# Side-chain swaps in a nanobody designed against an ABC transporter ATP-binding protein

The target is an ABC transporter ATP-binding protein from Iodidimonas gelatinilytica, and the sequence used here may represent a single domain. The modelled site spans helices, strands and a short stretch of loop, with a mixture of nonpolar, polar and charged side chains.

Target sequence: MLARAFATQAPFILADEPAAALDPYHAFQMMELLRHEAQAGRGVLVVLHDLNLAARFAHRVVLMAEGAILADGAAQTVLSDDLLGRAYGIRVARGDGWLVPIGRLQSPD

Starting nanobody (VHH) sequence: QVQLVESGGGLVQAGGSLRLSCTASGRNTNFYAMAWFRQAPGKEREFLATVIFVYDEPYYMDSVKGRFTISRDKGKNTVYLQMDSLKPEDTAVYYCTAARSPLDGFDYWGQGTQVTVSS

Predicted complex (target, then binder):
């Protein structure tokens, strides 16, 4: 699917969860291809639920919750503990160049 | 439906090494990531290291970076924690955990294995 989009030479690529149906090896490959297209000057918009992929590959993140934009900006600013807690109800661990969920915040239920 | 079983804990002198292993069994063991946490008496559970399977890359907290190594056996549902240069402050119960997806967090936990480092 994305190979046909790359071949079109369109100025923009929109990818809706391009790694979601892939095994781990091919998911990483897909993200590298999209990053290379962005580096070559095409606009690339990717919808993701994998926070580590977003933190690793995205320059700008639009974080959404309940159908609204919660934040829009540099990935390191948007993917904060507070905003991820508000958007997904999760705690994360992070370091240089990585971010992973490590638990859920207490449910209000 | 899924069990995580840790092994390899024990008593070791400061400066020594231990290798922990964790084997996942059950019907659906296709995880996104596996990780190690520890909990010392009277302290909160502390995240140590994870391997994210899509990258086959390990990530470490600074407290253990350079001393501990997480790895997996790609042919098995097994992860390891090699612990070198152990210190008395590494004494804790060590837990193996797993997550099925990037947003679910670590929902699967073993019973833990005790590591005791004597001076």
């Amino acid at each position: 699917m994305l190979a046909r989009a790359f071949a079109t030479q369109a100025p923009f690529i929109l990818a809706d969860e391009p790694a979601a149906a892939l095994d781990p090896y091919h998911a990483f490959q897909m993200m590298e291809l999209l990053r290379h297209e962005a580096q070559a000057g095409r606009g690339v918009l990717v919808v993701l639920h994998d926070l580590n992929l977003a933190a690793r590959f995205a320059h700008r993140v639009v974080l959404m919750a309940e159908g609204a934009i919660l934040a829009d900006g540099a990935a390191q600013t948007v993917l904060s503990d507070d905003l991820l807690g508000r958007a997904y109800g999760i705690r994360v661990a992070r370091g240089d160049g990585w971010l992973v969920p490590i638990g859920r915040l207490q449910s209000p239920d | 439906q899924v069990q995580l079983v840790e092994s390899g804990g024990g008593l070791v002198q400061a400066g020594g090494s231990l290798r922990l292993s964790c084997t996942a069994s059950g019907r659906n063991t296709n995880f996104y990531a596996m990780a190690w946490f520890r909990q010392a008496p009277g302290k909160e559970r502390e995240f140590l290291a994870t391997v994210i399977f899509v990258y086959d890359e390990p990530y470490y907290m600074d407290s253990v970076k350079g001393r501990f190594t997480i790895s997996r056996d790609k042919g098995k549902n097994t992860v390891y924690l090699q612990m070198d240069s152990l210190k008395p402050e590494d004494t804790a119960v060590y837990y193996c955990t797993a997550a099925r997806s990037p947003l679910d967090g670590f929902d699967y936990w073993g019973q833990g294995t005790q590591v005791t480092v004597s001076s």

All structures are computed, and the effects on binding, however reasonable, are predictions rather than measurements. Numbering is sequential along each chain and follows no antibody scheme. Each variant is made from, and compared with, the baseline, meaning the best design at that point.

## F106M

With F106M in the binder's CDR3, predicted binding is stronger. M106 rests against target I102, and the two residues share a backbone-to-backbone hydrogen bond. The starting design cannot be placed reliably on the target, so there are no F106 contacts to compare. Because the hydrogen bond involves only main-chain atoms, methionine presumably contributes through fit: its flexible side chain may settle beside I102 more easily than a rigid ring. This variant becomes the baseline.

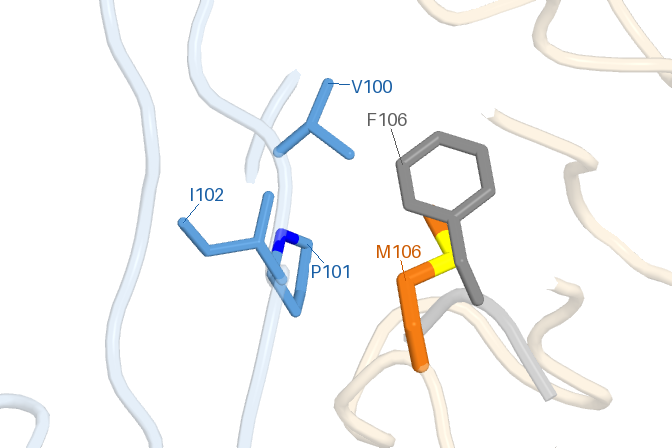
F106M near target V100, P101 and I102, with the old side chain in gray, the new one in orange and target residues in blue. These views use one predicted model apiece and draw its polar contacts as dashes; the text counts only contacts that most of the models share.

## E57K

The CDR2 swap E57K is expected to reduce affinity. In the baseline, binder E57 lies against target F28 and forms a salt bridge with target R56. Lysine would replace that pair with two positive charges, a plausible cost in this background, although the variant's placement is too uncertain to confirm it. The baseline keeps E57.

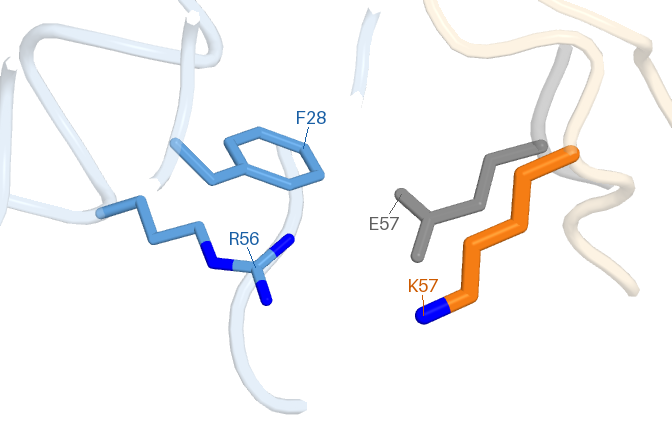
E57K, overlaid on the baseline pose, with target F28 and R56.

## E57M+M106V

Combining E57M in CDR2 with M106V in CDR3 is predicted to destabilize the complex markedly. No dependable binding geometry emerges. Methionine cannot reproduce the salt bridge from E57 to target R56, while the short, branched valine may fit target I102 less well than M106 does. The loss cannot be divided between the two swaps, and neither is kept.

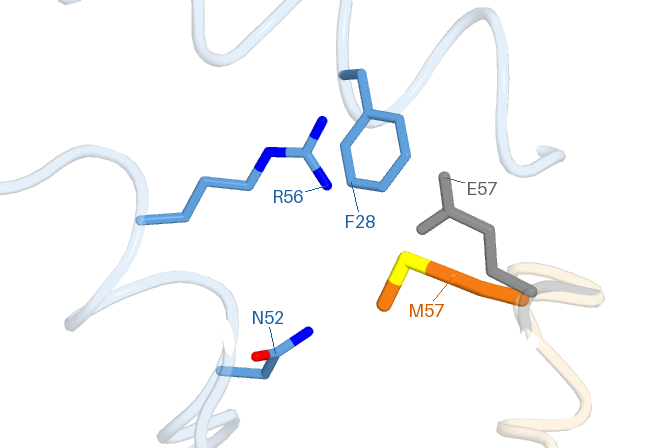
E57M, superimposed on the baseline pose, beside target F28, N52 and R56.

## G105Y

G105Y, in CDR3, leaves predicted binding essentially unchanged. Binder G105 only grazes target P101, I102 and G103, whereas tyrosine lies against target I90, P101, G103 and R104. Binder Y59 also gains contact with target V100. There is apparently room for a ring here, but the added packing may be offset by the loss of glycine's backbone freedom. G105 stays.

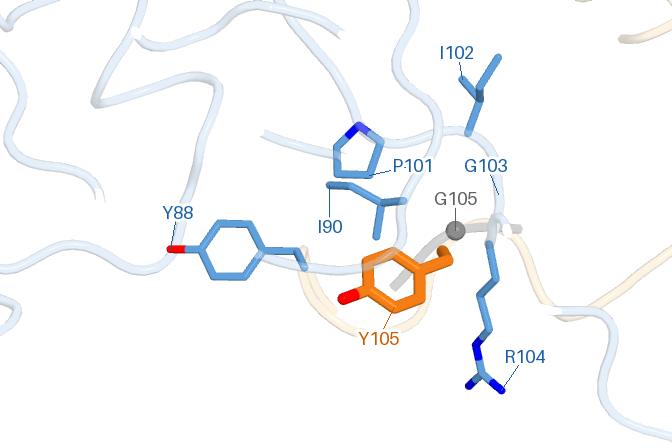
G105Y among target Y88, I90, P101, I102, G103 and R104.

## G105Q

Predicted binding is weaker with G105Q at the same CDR3 position. The light contacts of glycine with target P101 through G103 give way to an uncertain binding mode. Glutamine may sacrifice the same flexibility as tyrosine without supplying a ring's compensating packing. The swap is not retained.

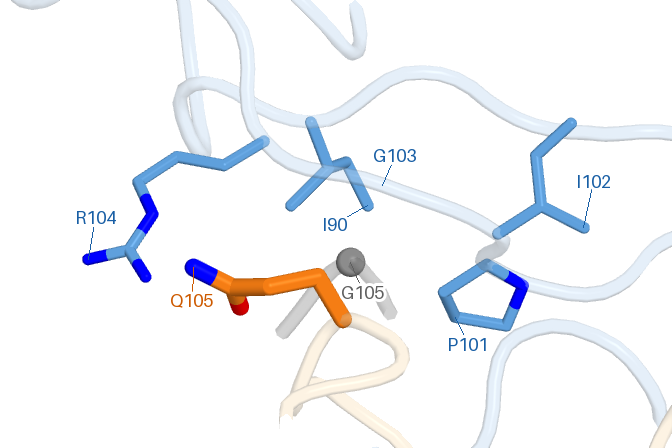
G105Q with target I90 and P101 through R104.

## Y59F+D107P

Y59F in CDR2 and D107P in CDR3 are together expected to hurt binding. In the baseline, binder Y59 hydrogen-bonds to target N52 and leans on target W98, while binder D107 forms a salt bridge with target R104. Phenylalanine lacks the hydroxyl, and proline removes the charge and constrains the backbone. Either could account for the result, as the variant has no trustworthy pose to inspect. The baseline is unchanged.

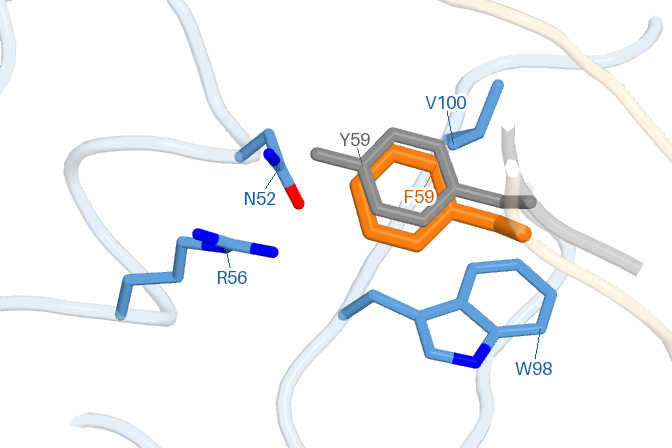
Y59F beside target N52, R56, W98 and V100.

## E57L

E57L, in CDR2, is expected to reduce affinity sharply. Leucine could in principle cover target F28, as E57 does, but it offers nothing to the charge of target R56, and the nanobody no longer adopts a well-defined position. A nonpolar side chain alone seems a poor match for this mixed aromatic and charged patch. The swap is dropped.

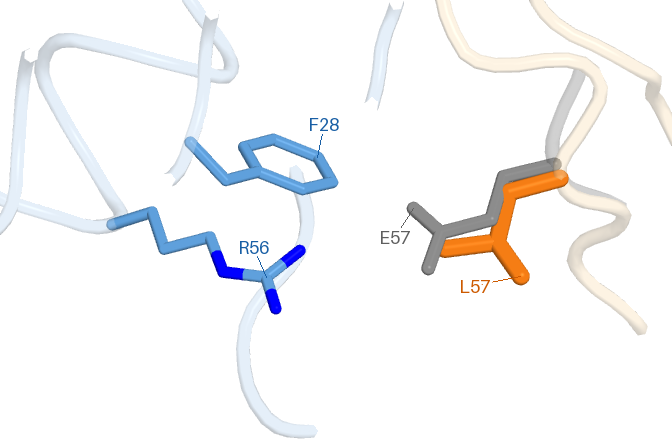
E57L, placed on the baseline pose, with target F28 and R56.

## Y59W

The CDR2 swap Y59W makes predicted binding much weaker. Binder Y59 supplies both a hydrogen bond to target N52 and a ring against target W98. Tryptophan remains aromatic but is bulkier and has no hydroxyl, so it probably cannot satisfy both partners. Its actual contacts cannot be assigned with confidence. Y59 remains in the baseline.

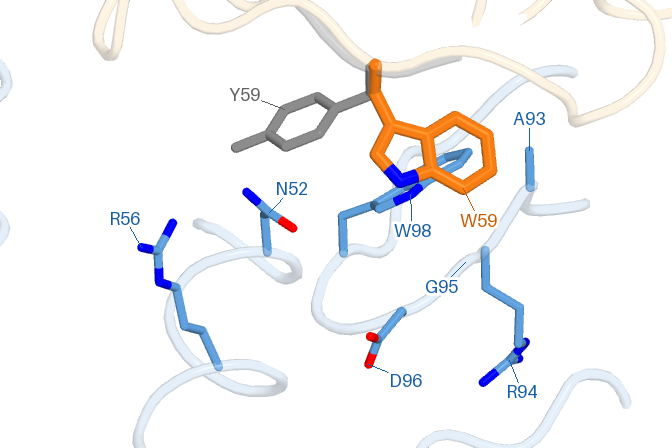
Y59W, overlaid on the baseline pose, near target N52, R56, A93 through D96, and W98.

## F53L+V54T

The adjacent CDR2 swaps F53L+V54T are predicted to stabilize the complex. Neither F53 nor L53 contacts the target consistently. Binder V54 brushes target L22 and P24, and T54 brushes only P24.

The more notable changes involve their neighbors. Binder Y55 gains packing against target D50 and exchanges its packing against target N52 for a hydrogen bond, while binder Y59 now rests against N52. The swaps may therefore adjust how the loop presents its tyrosines, though neither can be credited separately. Both enter the baseline.

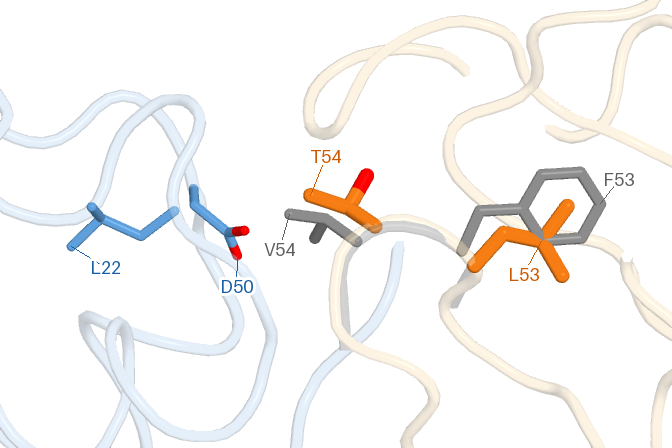
F53L+V54T with target L22 and D50.

## E57K on the F53L+V54T background

On the updated baseline, E57K is expected to hurt binding severely. Here binder E57 contacts target F28 without a steady salt bridge, and the lysine variant has no reliable placement. Loss of an ion pair thus cannot be the whole explanation, although a positive charge near target R56 may still be unfavorable in this setting. E57 is retained.

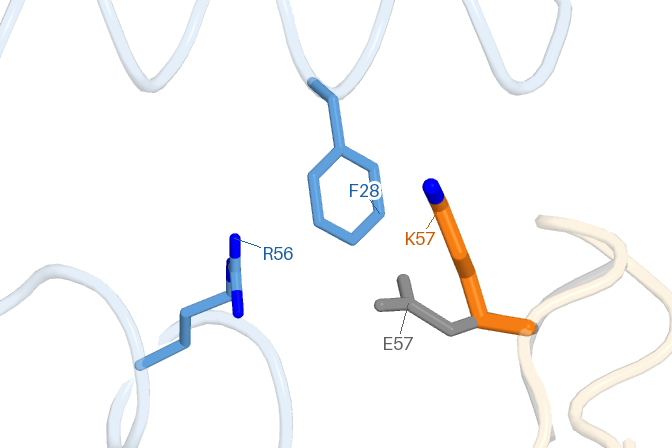
E57K beside target F28 and R56.

## P102Q

P102Q, in CDR3, is predicted to destabilize the complex. Binder P102 sits against target H49 and D50. Glutamine hydrogen-bonds to the backbone of target H49 and L51 and contacts target D50 and P101, and binder Y59 gains a hydrogen bond to target R56.

However, binder Y32 loses both its hydrogen bond and its packing with target D50, and binder Y55 loses its hydrogen bond to target N52. Proline's rigidity may support a surrounding network that is worth more than the new bonds. The baseline keeps P102.

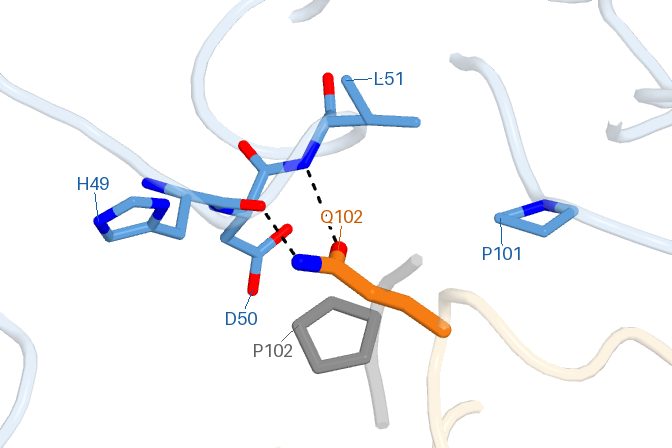
P102Q among target H49, D50, L51 and P101.

## N28D

No appreciable change in affinity is expected from N28D in CDR1. Neither asparagine nor aspartate makes a persistent target contact, consistent with the added charge lying outside the interface. The swap is not carried forward.

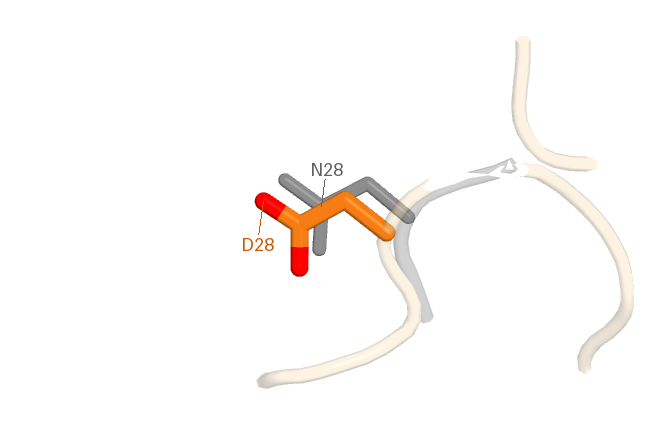
N28D, with no target residue near enough to be drawn.

## P58T

The CDR2 swap P58T is expected to enhance affinity. Neither residue engages the target steadily, so direct contacts do not explain the gain. Position 58 lies between binder E57 and Y59, and releasing proline's backbone constraint might let these interface residues settle more comfortably. T58 joins the baseline.

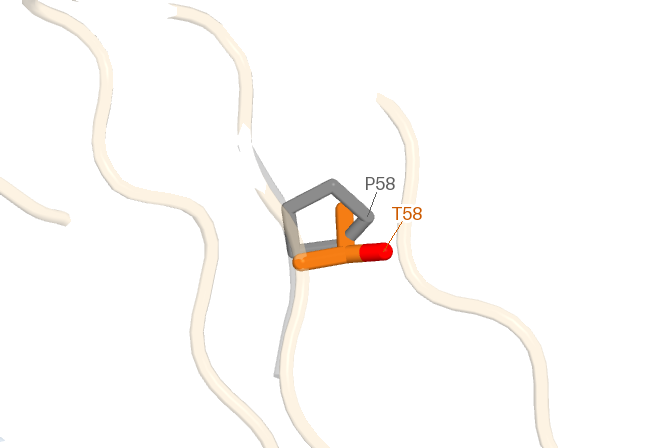
P58T, with no target residue within drawing range.

## D56P+E57D

Predicted binding is weaker for the CDR2 pair D56P+E57D. Binder D56 only skims target P24, and proline makes fuller contact with it. D57 preserves the salt bridge to target R56 but, being one methylene shorter than glutamate, loses contact with target F28. The backbone hydrogen bond between binder M106 and target I102, absent from the current baseline, reappears.

Lost F28 packing or a stiffened loop could outweigh these gains, and the variant does not distinguish between them. Neither swap is kept.

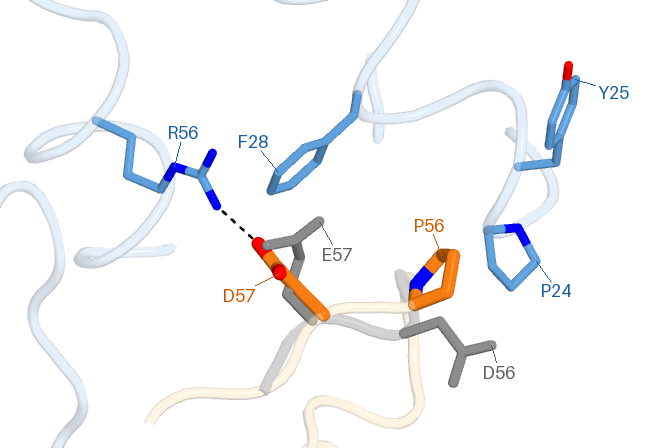
D56P+E57D near target P24, Y25, F28 and R56.

## E57K+R100F+S101H

E57K in CDR2, joined by R100F and S101H in CDR3, is expected to help binding. K57 gives up the salt bridge to target R56 but still lies against target F28, probably through its long aliphatic stem. Binder positions 100 and 101 have no lasting target contact before or after, while binder Y55 gains contact with target A27.

Since E57K alone is unfavorable on earlier baselines, its effect appears to depend on context. Removing binder R100 may offset the added positive charge, the CDR3 swaps may reshape their loop, or T58 may make lysine easier to accommodate. No single swap can be given the credit, and all three are carried forward.

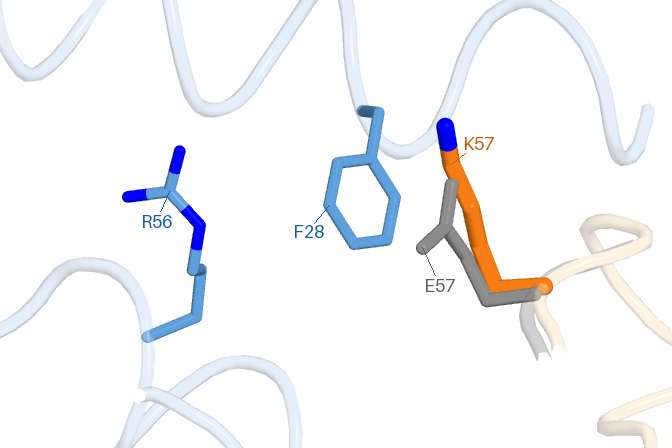
E57K from the triple variant, with target F28 and R56.

## Y55F

With Y55F in CDR2, predicted binding is far weaker. Binder Y55 nestles among target A27, F28, D50 and L53 and hydrogen-bonds to target D50 and N52. Phenylalanine lacks only the hydroxyl, yet the variant has no convincing docked arrangement. This suggests that the polar bonds anchor the ring in its site. Y55 is retained.

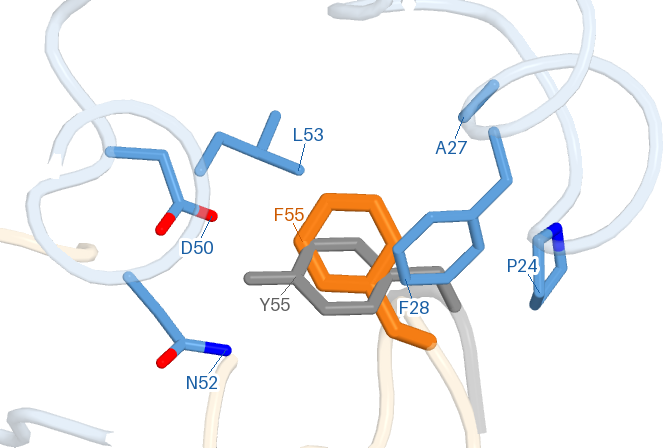
Y55F among target P24, A27, F28, D50, N52 and L53.

## L103F

L103F, in CDR3, is predicted to destabilize the complex substantially. Leucine and phenylalanine both contact target H49, L51 and Y88, while binder I52 shifts from target N52 to target V100. The unchanged local partners do not explain so large a loss, but the bigger, flatter ring may fit poorly and displace the nanobody. The baseline keeps L103.

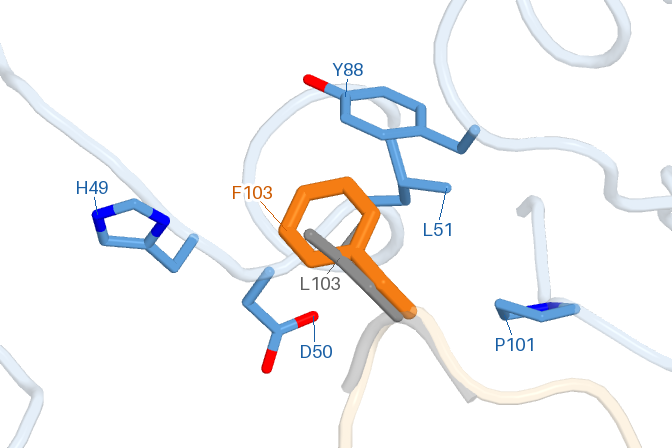
L103F beside target H49, D50, L51, Y88 and P101.

## F53L+V54T+E57K+P58T+R100F+S101H+F106M

The best design overall is the E57K+R100F+S101H variant, which also inherits F106M, F53L+V54T and P58T. Its predicted binding is much stronger than that of the starting nanobody, and its interface is modelled with moderate confidence.

Final sequence: QVQLVESGGGLVQAGGSLRLSCTASGRNTNFYAMAWFRQAPGKEREFLATVILTYDKTYYMDSVKGRFTISRDKGKNTVYLQMDSLKPEDTAVYYCTAAFHPLDGMDYWGQGTQVTVSS

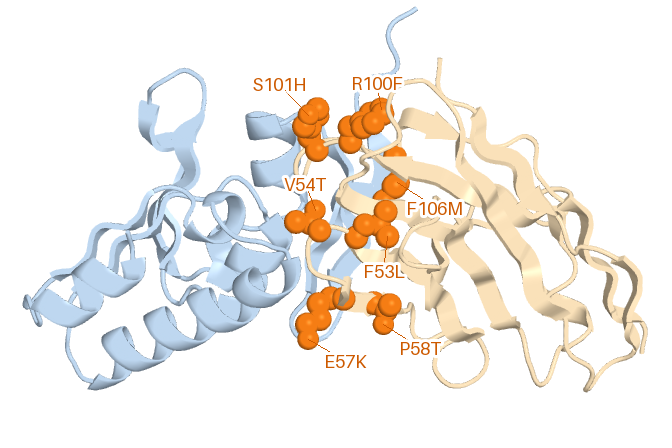
The whole final complex, with the target in pale blue, the binder in pale orange and side chains that differ from the start as orange spheres.

## What the predictions favor at this site

The predictions favor tyrosines that both pack and hydrogen-bond around target D50 and N52. Binder Y55 is the clearest case, supported by Y59 and the untested Y32. In CDR3, they favor proline at 102 beside target D50, leucine at 103 against target H49, L51 and Y88, and methionine at 106 against target I102. Glycine suffices at binder position 105.

Binder position 57 appears to need a long side chain with a polar tip that lies along target F28. Glutamate serves and can also pair with target R56, whereas lysine appears in a favored design only alongside T58, F100 and H101. Positions with little direct contact also matter, perhaps by shaping the loops.

In the final model, binder D104 and D107 form salt bridges with target R104, and framework residues F37, F47 and M61 together cover target A93, W98 and I102. These contacts suggest acidic and nonpolar side chains, respectively, although no variant isolates them.

For the binder, the predictions argue against removing the Y55 hydroxyl, enlarging Y59 or L103, making position 57 purely nonpolar, or placing glutamine at 102 or 105. They give no reason to add contacts at the expense of the hydrogen bonds to target D50 and N52.